User: What surface of the target does this binder cover?

Reply: A largely helical face of inosine-5'-monophosphate dehydrogenase from Picrophilus torridus, with nonpolar side chains bordered by charged ones. The binder is a 74-residue minibinder with two helices joined by an aspartate-rich loop. Every structure and binding effect discussed here is computed, not measured.

User: These are the sequences.

Target: MVLYAEDIMHRDNRVYDPDTDCLTASKIMSDERHGYIIIGKNGKPEGIITEWDLINKVLARNINPEGIKLKDIMSTNLISVSSKTPMDRIADIMAINGIRRLLVIENGKFLGVITSRDILRFFHDYVKDVVDIASKFGIR

Starting binder: MLSLFARPGSRSELRRFIQQFLDNAQRQADALRKILAASDDDDDDDRDDDRDDDREFFYERARQLRSLRRVLRQ

Backbone model:
């Protein structure tokens, strides 16, 4: 059995307006308890910003977060996979590109986000299941 | 979820299926190890203590995986 992107993704396809200010973005991240937000128009992702971006590019620069927009600091190097991309391939893509998050896009539609934490969690469950089955059949 | 497809299998067929799942899990572990090694300095935007637990759980499961694969090769 193989896990695919559609099996592990967060099905949150929200995108936020690029003209959103960074204070509002920080409140969204806090309220949603997500360390990132996806930025774009008409449901199409154009960029991503993370908690670290807000710290590094705004707060550490002593910039008022109300005075700077997401489009001015967001990362536009978005990497995506299809819904049928296997989990081990997704992990390789993250490692090769040095990223912890990628988008799931199918037929031009933004479906959700996969994080490296999601992959770690599913790996843990996958190995646990295999070990449990092996124990049931006397393989230790 | 592991599905063994309720087939009347010999013990050797069951062992082969488990080996295939373990080989898949090992590829995932190899990729995850690279992610964990590459990401600790530059772009860590998660500051939750759960991340340290995730790393420890990963290494524990990777050890279990290696041990079980060794047993099945015999």
């Amino acid at each position: 059995m193989v896990l695919y992107a559609e099996d592990i993704m967060h099905r949150d396809n929200r995108v936020y307006d690029p003209d959103t200010d960074c204070l509002t973005a920080s409140k969204i991240m806090s309220d949603e308890r997500h360390g990132y937000i996806i930025i774009g128009k008409n449901g199409k992702p154009e960029g991503i910003i993370t908690e670290w971006d807000l710290i590094n590019k705004v707060l550490a620069r002593n910039i008022n977060p109300e005075g700077i927009k997401l489009k001015d600091i967001m990362s536009t190097n978005l990497i995506s996979v299809s819904s049928k991309t296997p989990m081990d391939r997704i992990a390789d893509i993250m490692a090769i590109n040095g990223i912890r998050r990628l988008l799931v896009i199918e037929n031009g539609k933004f479906l959700g986000v996969i994080t490296s934490r999601d992959i770690l969690r599913f790996f843990h469950d996958y190995v646990k299941d295999v070990v449990d089955i092996a124990s049931k059949f006397g393989i230790r | 979820m592991l599905s063994l497809f309720a087939r009347p299998g010999s013990r050797s067929e069951l062992r082969r299926f488990i080996q295939q799942f373990l080989d898949n899990a090992q590829r995932q572990a190899d990729a995850l190890r690279k992610i964990l090694a590459a990401s600790d300095d530059d772009d860590d935007d998660d500051r939750d203590d759960d991340r340290d637990d995730d790393r420890e759980f990963f290494y524990e499961r990777a050890r279990q995986l290696r041990s079980l694969r060794r047993v099945l090769r015999q």

Take the best design so far as the template. In the binder's first helix, Q28 lies against target M87 and D88. True or false: Q28I is predicted to outperform the template.

Reply: True, and it becomes the template. I28 keeps both neighbors and adds target F123. A branched hydrocarbon probably suits that methionine and aromatic ring better than a polar amide does.

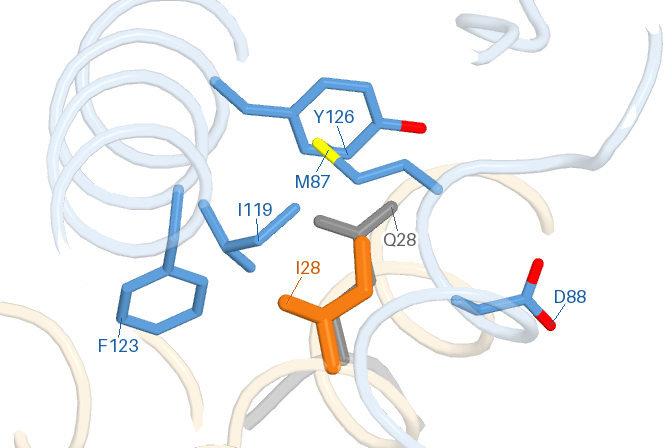
Q28I beside target M87, D88, I119, F123 and Y126, with the old side chain gray, the new one orange and target residues blue. Only one of the repeated predictions is pictured each time, with dashes for its possible hydrogen bonds; the text counts only contacts that most of the models share.

User: Binder N24 hydrogen-bonds to target Y126, and L72, late in the second helix, touches target I139. Would N24R with L72F be expected to bind better or worse?

Reply: Neither; the prediction is about the same, so the template stays. R24 rests against D88 and Y126 without the hydrogen bond, while F72 trades I139 for target A134. These exchanges may simply balance.

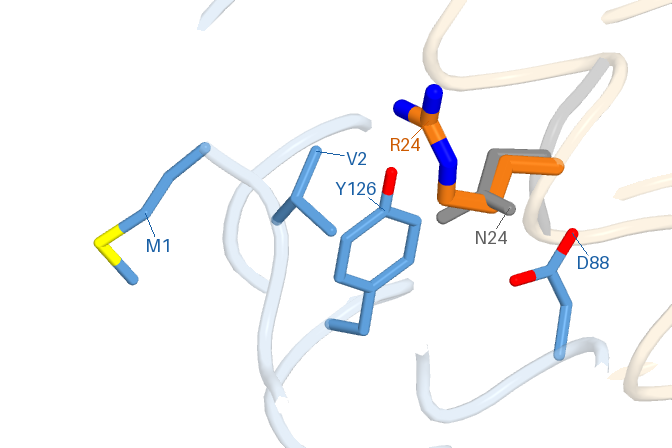
N24R with target M1, V2, D88 and Y126.

User: A6, in the binder's opening loop, has no lasting target contact. Which way does A6R shift predicted affinity?

Reply: Neither way, and it is set aside. R6 finds no steady partner either, so its charge probably has little to act on.

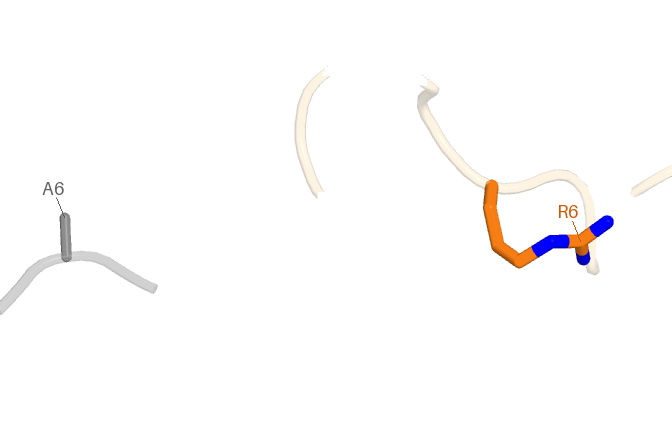
A6R, with the old binder overlaid on the new pose and no target residue near enough to draw.

User: Binder L32 sits against target I119, L120 and F123. In the second helix, R61 touches target F123, H124, V127 and K128, hydrogen-bonding to H124. My colleague expects L32M with R61Q to bind more poorly. Is that so?

Reply: The prediction agrees with your colleague, so both are dropped. M32 gains target S116 but leaves F123, and Q61 keeps only H124, without the hydrogen bond. Uncovering F123 and V127 is a plausible cost, though neither edit can be blamed alone.

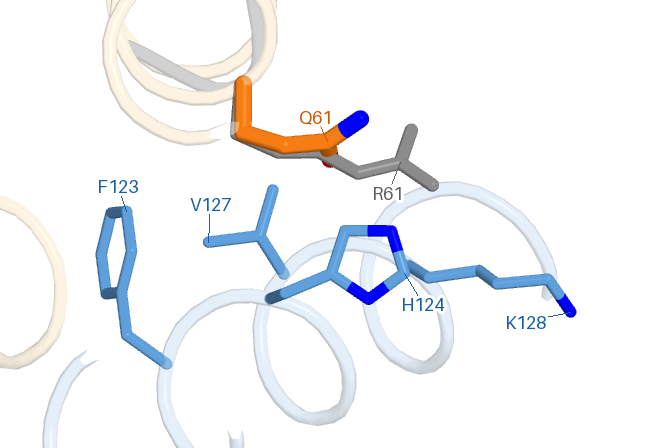
R61Q with target F123, H124, V127 and K128.

User: Binder F21 touches target M1, Y126 and V130, A31 touches target A91 and D92, and A6 touches nothing steadily. Is a variant with A6R, F21M and A31S modelled to hold on more tightly?

Reply: Seemingly yes, and all three enter the template. M21 gives up M1, keeps Y126 and V130, and gains a backbone hydrogen bond with Y126. S31 keeps its neighbors and hydrogen-bonds to D92, which alanine's methyl cannot do. R6 remains unengaged and made no difference alone, so the gain probably comes from one or both of the others.

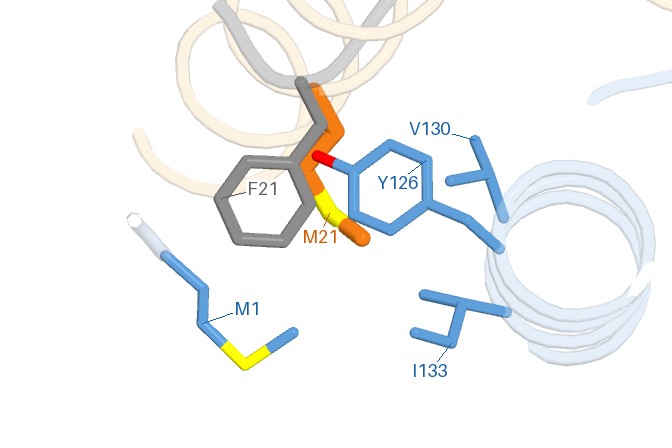
F21M with target M1, Y126, V130 and I133.

User: In the binder's acidic loop, D42 makes a backbone hydrogen bond with target W52. True or false: D42P would outperform the template in the prediction.

Reply: False; they tie, and the template stands. P42 only grazes W52, and binder D45 loses a salt bridge to target R100. These loop contacts may contribute little.

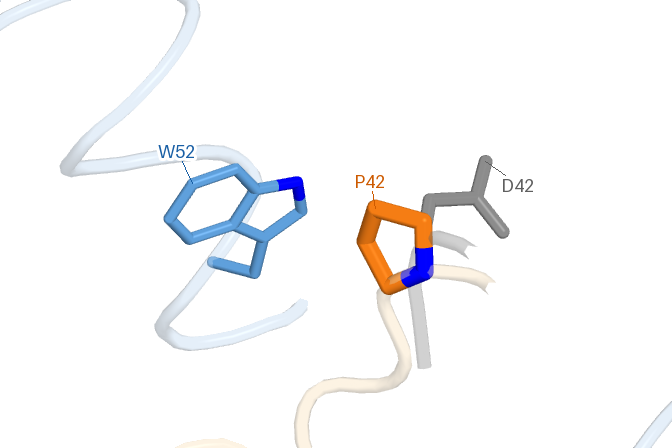
D42P with target W52.

User: Binder R51, in the second helix, lies near target R100, another positive charge. Is R51L predicted to bind better or worse?

Reply: About the same, so it is not kept. L51 removes the clash of charges but makes no steady contact, and D45 again loses its bridge to R100. The repulsion may be weak, or its relief offset.

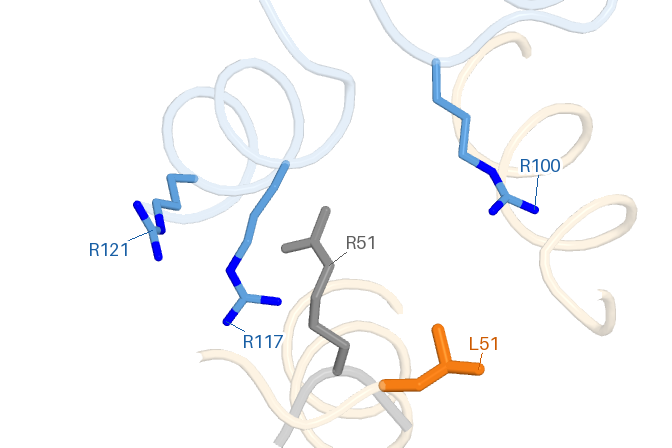
R51L with target R100, R117 and R121.

User: Along the binder's second helix, F58 lies against target L120 and F123, S67 has no steady partner, and V71 touches target R140. Where do F58H, S67A and V71M together move predicted affinity?

Reply: Sharply downward, so none is kept. H58 loses F123 and scarcely reaches L120, and binder R61 loses its hydrogen bond to the target H124 backbone. A67 stays unengaged, while M71 adds target I139. A smaller, more polar ring on a greasy patch is the likeliest culprit, although F58H is not tested alone.

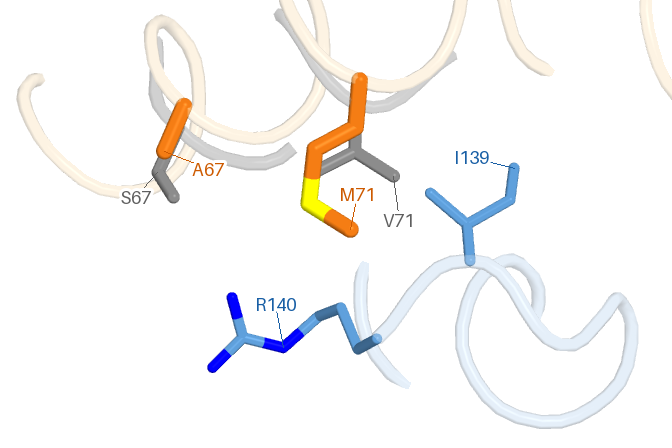
V71M and S67A with target I139 and R140.

User: Binder D42 has its backbone bond to target W52, and D46 currently has no steady contact. My colleague expects D42P with D46I to bind more poorly. Do you agree?

Reply: No, predicted binding is comparable, and the template stays. P42 keeps the backbone bond this time, and I46 touches target R100. Binder D44 takes over the R100 salt bridge from D45, suggesting that neighboring aspartates can stand in for each other.

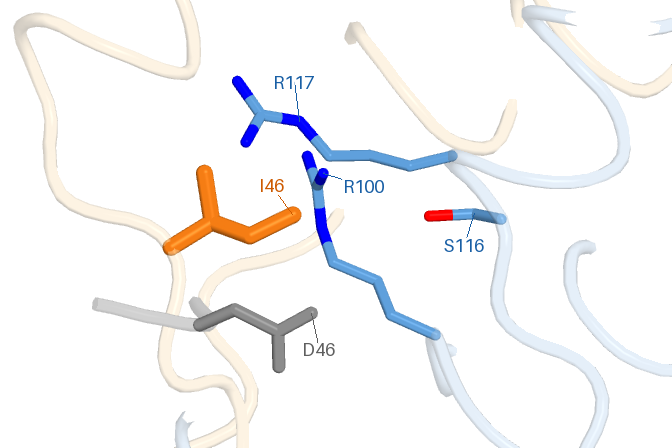
D46I with target R100, S116 and R117, the old binder overlaid on the new pose.

User: In the binder's first helix, I18 touches target I133 and A134. Just past that helix, A38 has no steady partner. Is I18L with A38M expected to hold on more tightly?

Reply: Seemingly yes, and both are carried forward. L18 keeps the same neighbors. M38 lies along target G98, I99 and R100, with a backbone hydrogen bond to R100. A long side chain covering a loop that alanine missed could explain the gain, but leucine's greater liking for helices might also help.

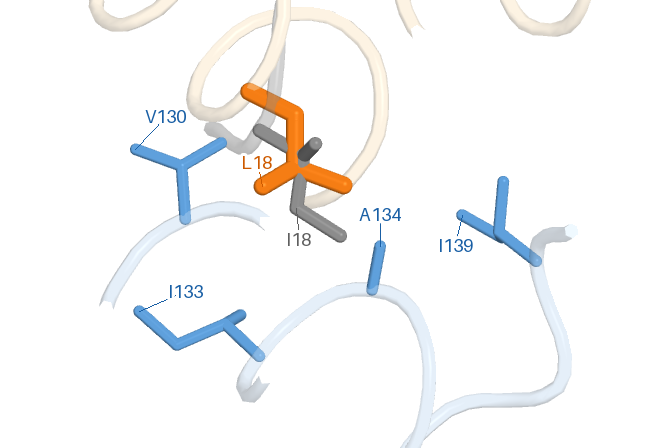
I18L with target V130, I133, A134 and I139.

User: Binder L18 now rests on target I133 and A134. True or false: L18M is predicted to outperform the template.

Reply: False; the two tie, and leucine stays. M18 touches the same pair, so this spot seems to accept either nonpolar shape.

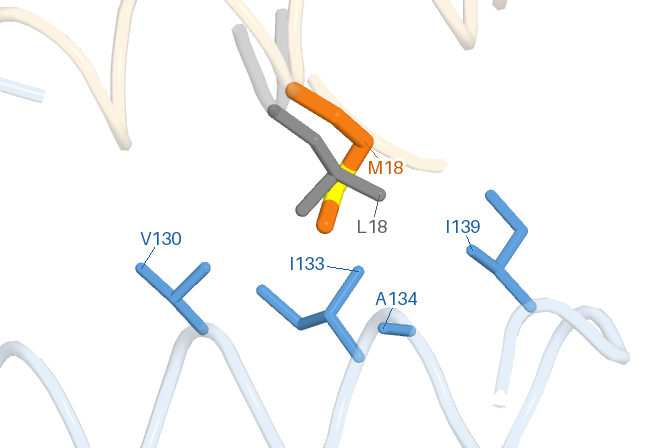
L18M with target V130, I133, A134 and I139.

User: Binder F57 touches target L120 and H124. R61 still spans target F123, H124, V127 and K128, hydrogen-bonding to H124. Would F57I with R61T be expected to bind better or worse?

Reply: Better in the prediction, so both join the template. I57 keeps both neighbors. T61 retains F123, V127 and the H124 hydrogen bond, all of which Q61 lacked, and no longer sets a positive charge beside K128. Threonine's methyl and hydroxyl may suit this mixed surface, though the credit cannot be separated from F57I.

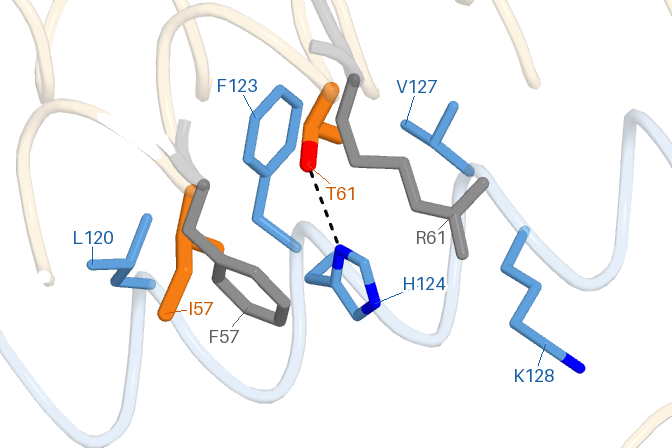
R61T and F57I with target L120, F123, H124, V127 and K128.

User: Binder V71 touches target R140. In which direction does V71A shift predicted affinity?

Reply: Neither direction, and valine stays. A71 only brushes target I139 and R140, and binder L72 slips off I139. Packing at the target's very end probably adds little.

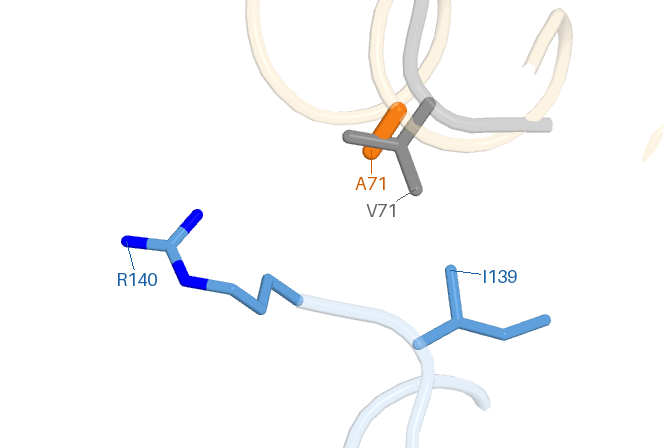
V71A with target I139 and R140.

User: In the binder's loops, L4 has no steady contact and S39 just grazes target R100, while helical V71 touches target R140. My colleague expects L4W, S39P and V71A together to bind more poorly. Is that borne out?

Reply: No, modelled binding is comparable, and the template is unchanged. W4 reaches target M1, D129 and I133, P39 makes a backbone hydrogen bond with R100, and A71 again makes only faint contact. Binder T61 loses its H124 hydrogen bond and D44 its R100 salt bridge, which may offset the additions.

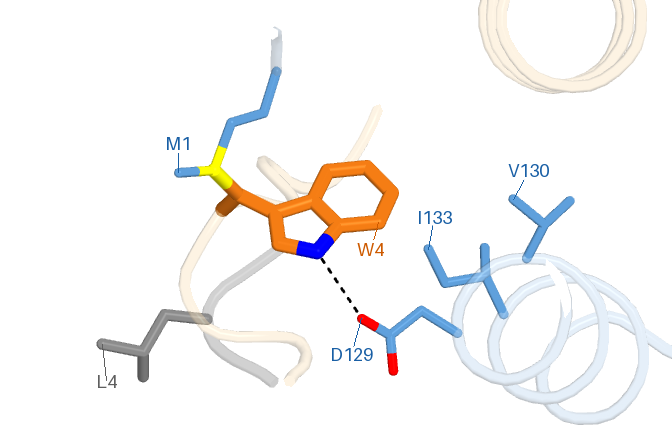
L4W with target M1, D129, V130 and I133, the old binder overlaid on the new pose.

User: Binder L36, late in the first helix, has no steady partner, and loop residue D46 hardly reaches target R100. Is L36I with D46M predicted to hold on more tightly?

Reply: Seemingly not; its grip stays similar, and neither is kept. I36 skims R100, and M46 rests against target R117. As with I46, a nonpolar side chain beside a charged arginine appears to offer little.

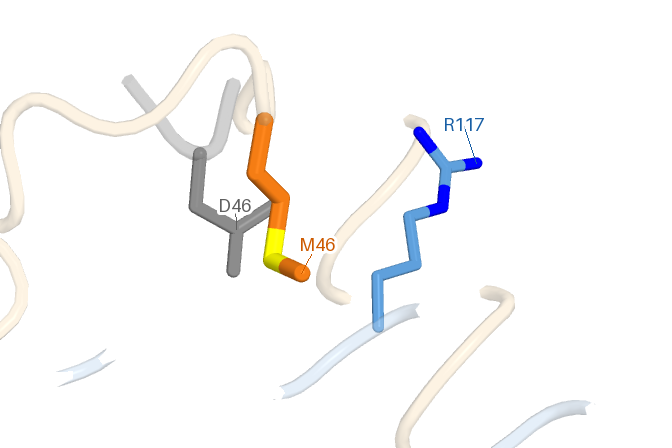
D46M with target R117, the old binder overlaid on the new pose.

User: In the current template, binder D42 only brushes target W52 and D53. True or false: D42P would come out ahead in predicted binding.

Reply: False; they tie, so aspartate stays. P42 lies against W52 and makes a backbone hydrogen bond with it. The contacts do not explain why that brings no gain.

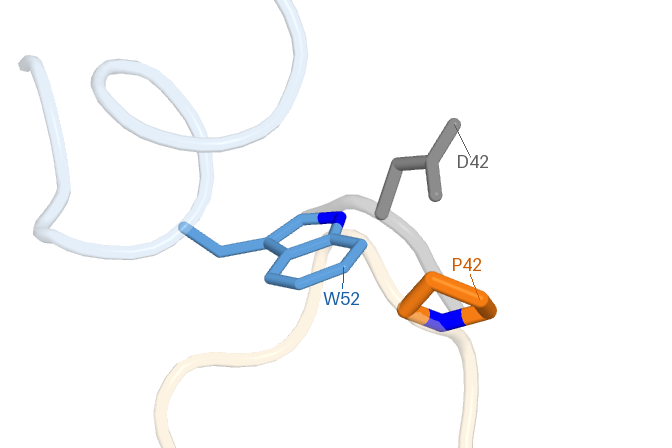
D42P with target W52.

User: Which design is best overall, and what does this target want?

Reply: The best carries A6R, I18L, F21M, Q28I, S31 in place of A31, A38M, F57I and R61T. It is predicted to bind far better than the start, with a confidently modelled interface.

Best binder: MLSLFRRPGSRSELRRFLQQMLDNAQRIADSLRKILAMSDDDDDDDRDDDRDDDREIFYETARQLRSLRRVLRQ

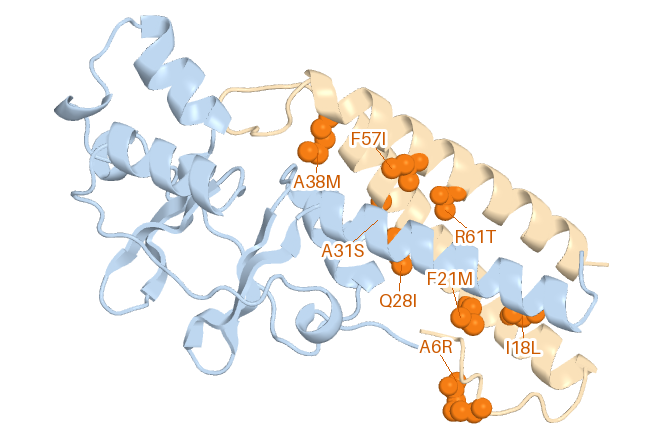
The whole final complex, with the target pale blue, the binder pale orange and side chains that differ from the start as orange spheres.

The predictions favor nonpolar cover over target L120, F123 and V127, supplied by binder I28, L32, I57, F58 and T61. Position 28 does better with isoleucine than glutamine, the clearest single-edit gain. Position 61 appears to suit a side chain that combines packing with a hydrogen bond to target H124.

Around that core, the favored design places methionine at 21 against target Y126 and V130, leucine or methionine at 18 by target A134, and methionine at 38 along target G98 to R100. A small residue fits at 31, though serine's hydrogen bond is absent from the final model. Binder R27 pairs with target D88, and binder D44, D45 and D54 with target R100, R101 and R117. Most of these choices come in groups or go untested, so their separate worth is uncertain.

The predictions argue against pulling away from target F123, as both weaker variants do, one through F58H and the other through L32M and R61Q. They show little reward for extra contacts at the binder's tips or at loop positions 42 and 46.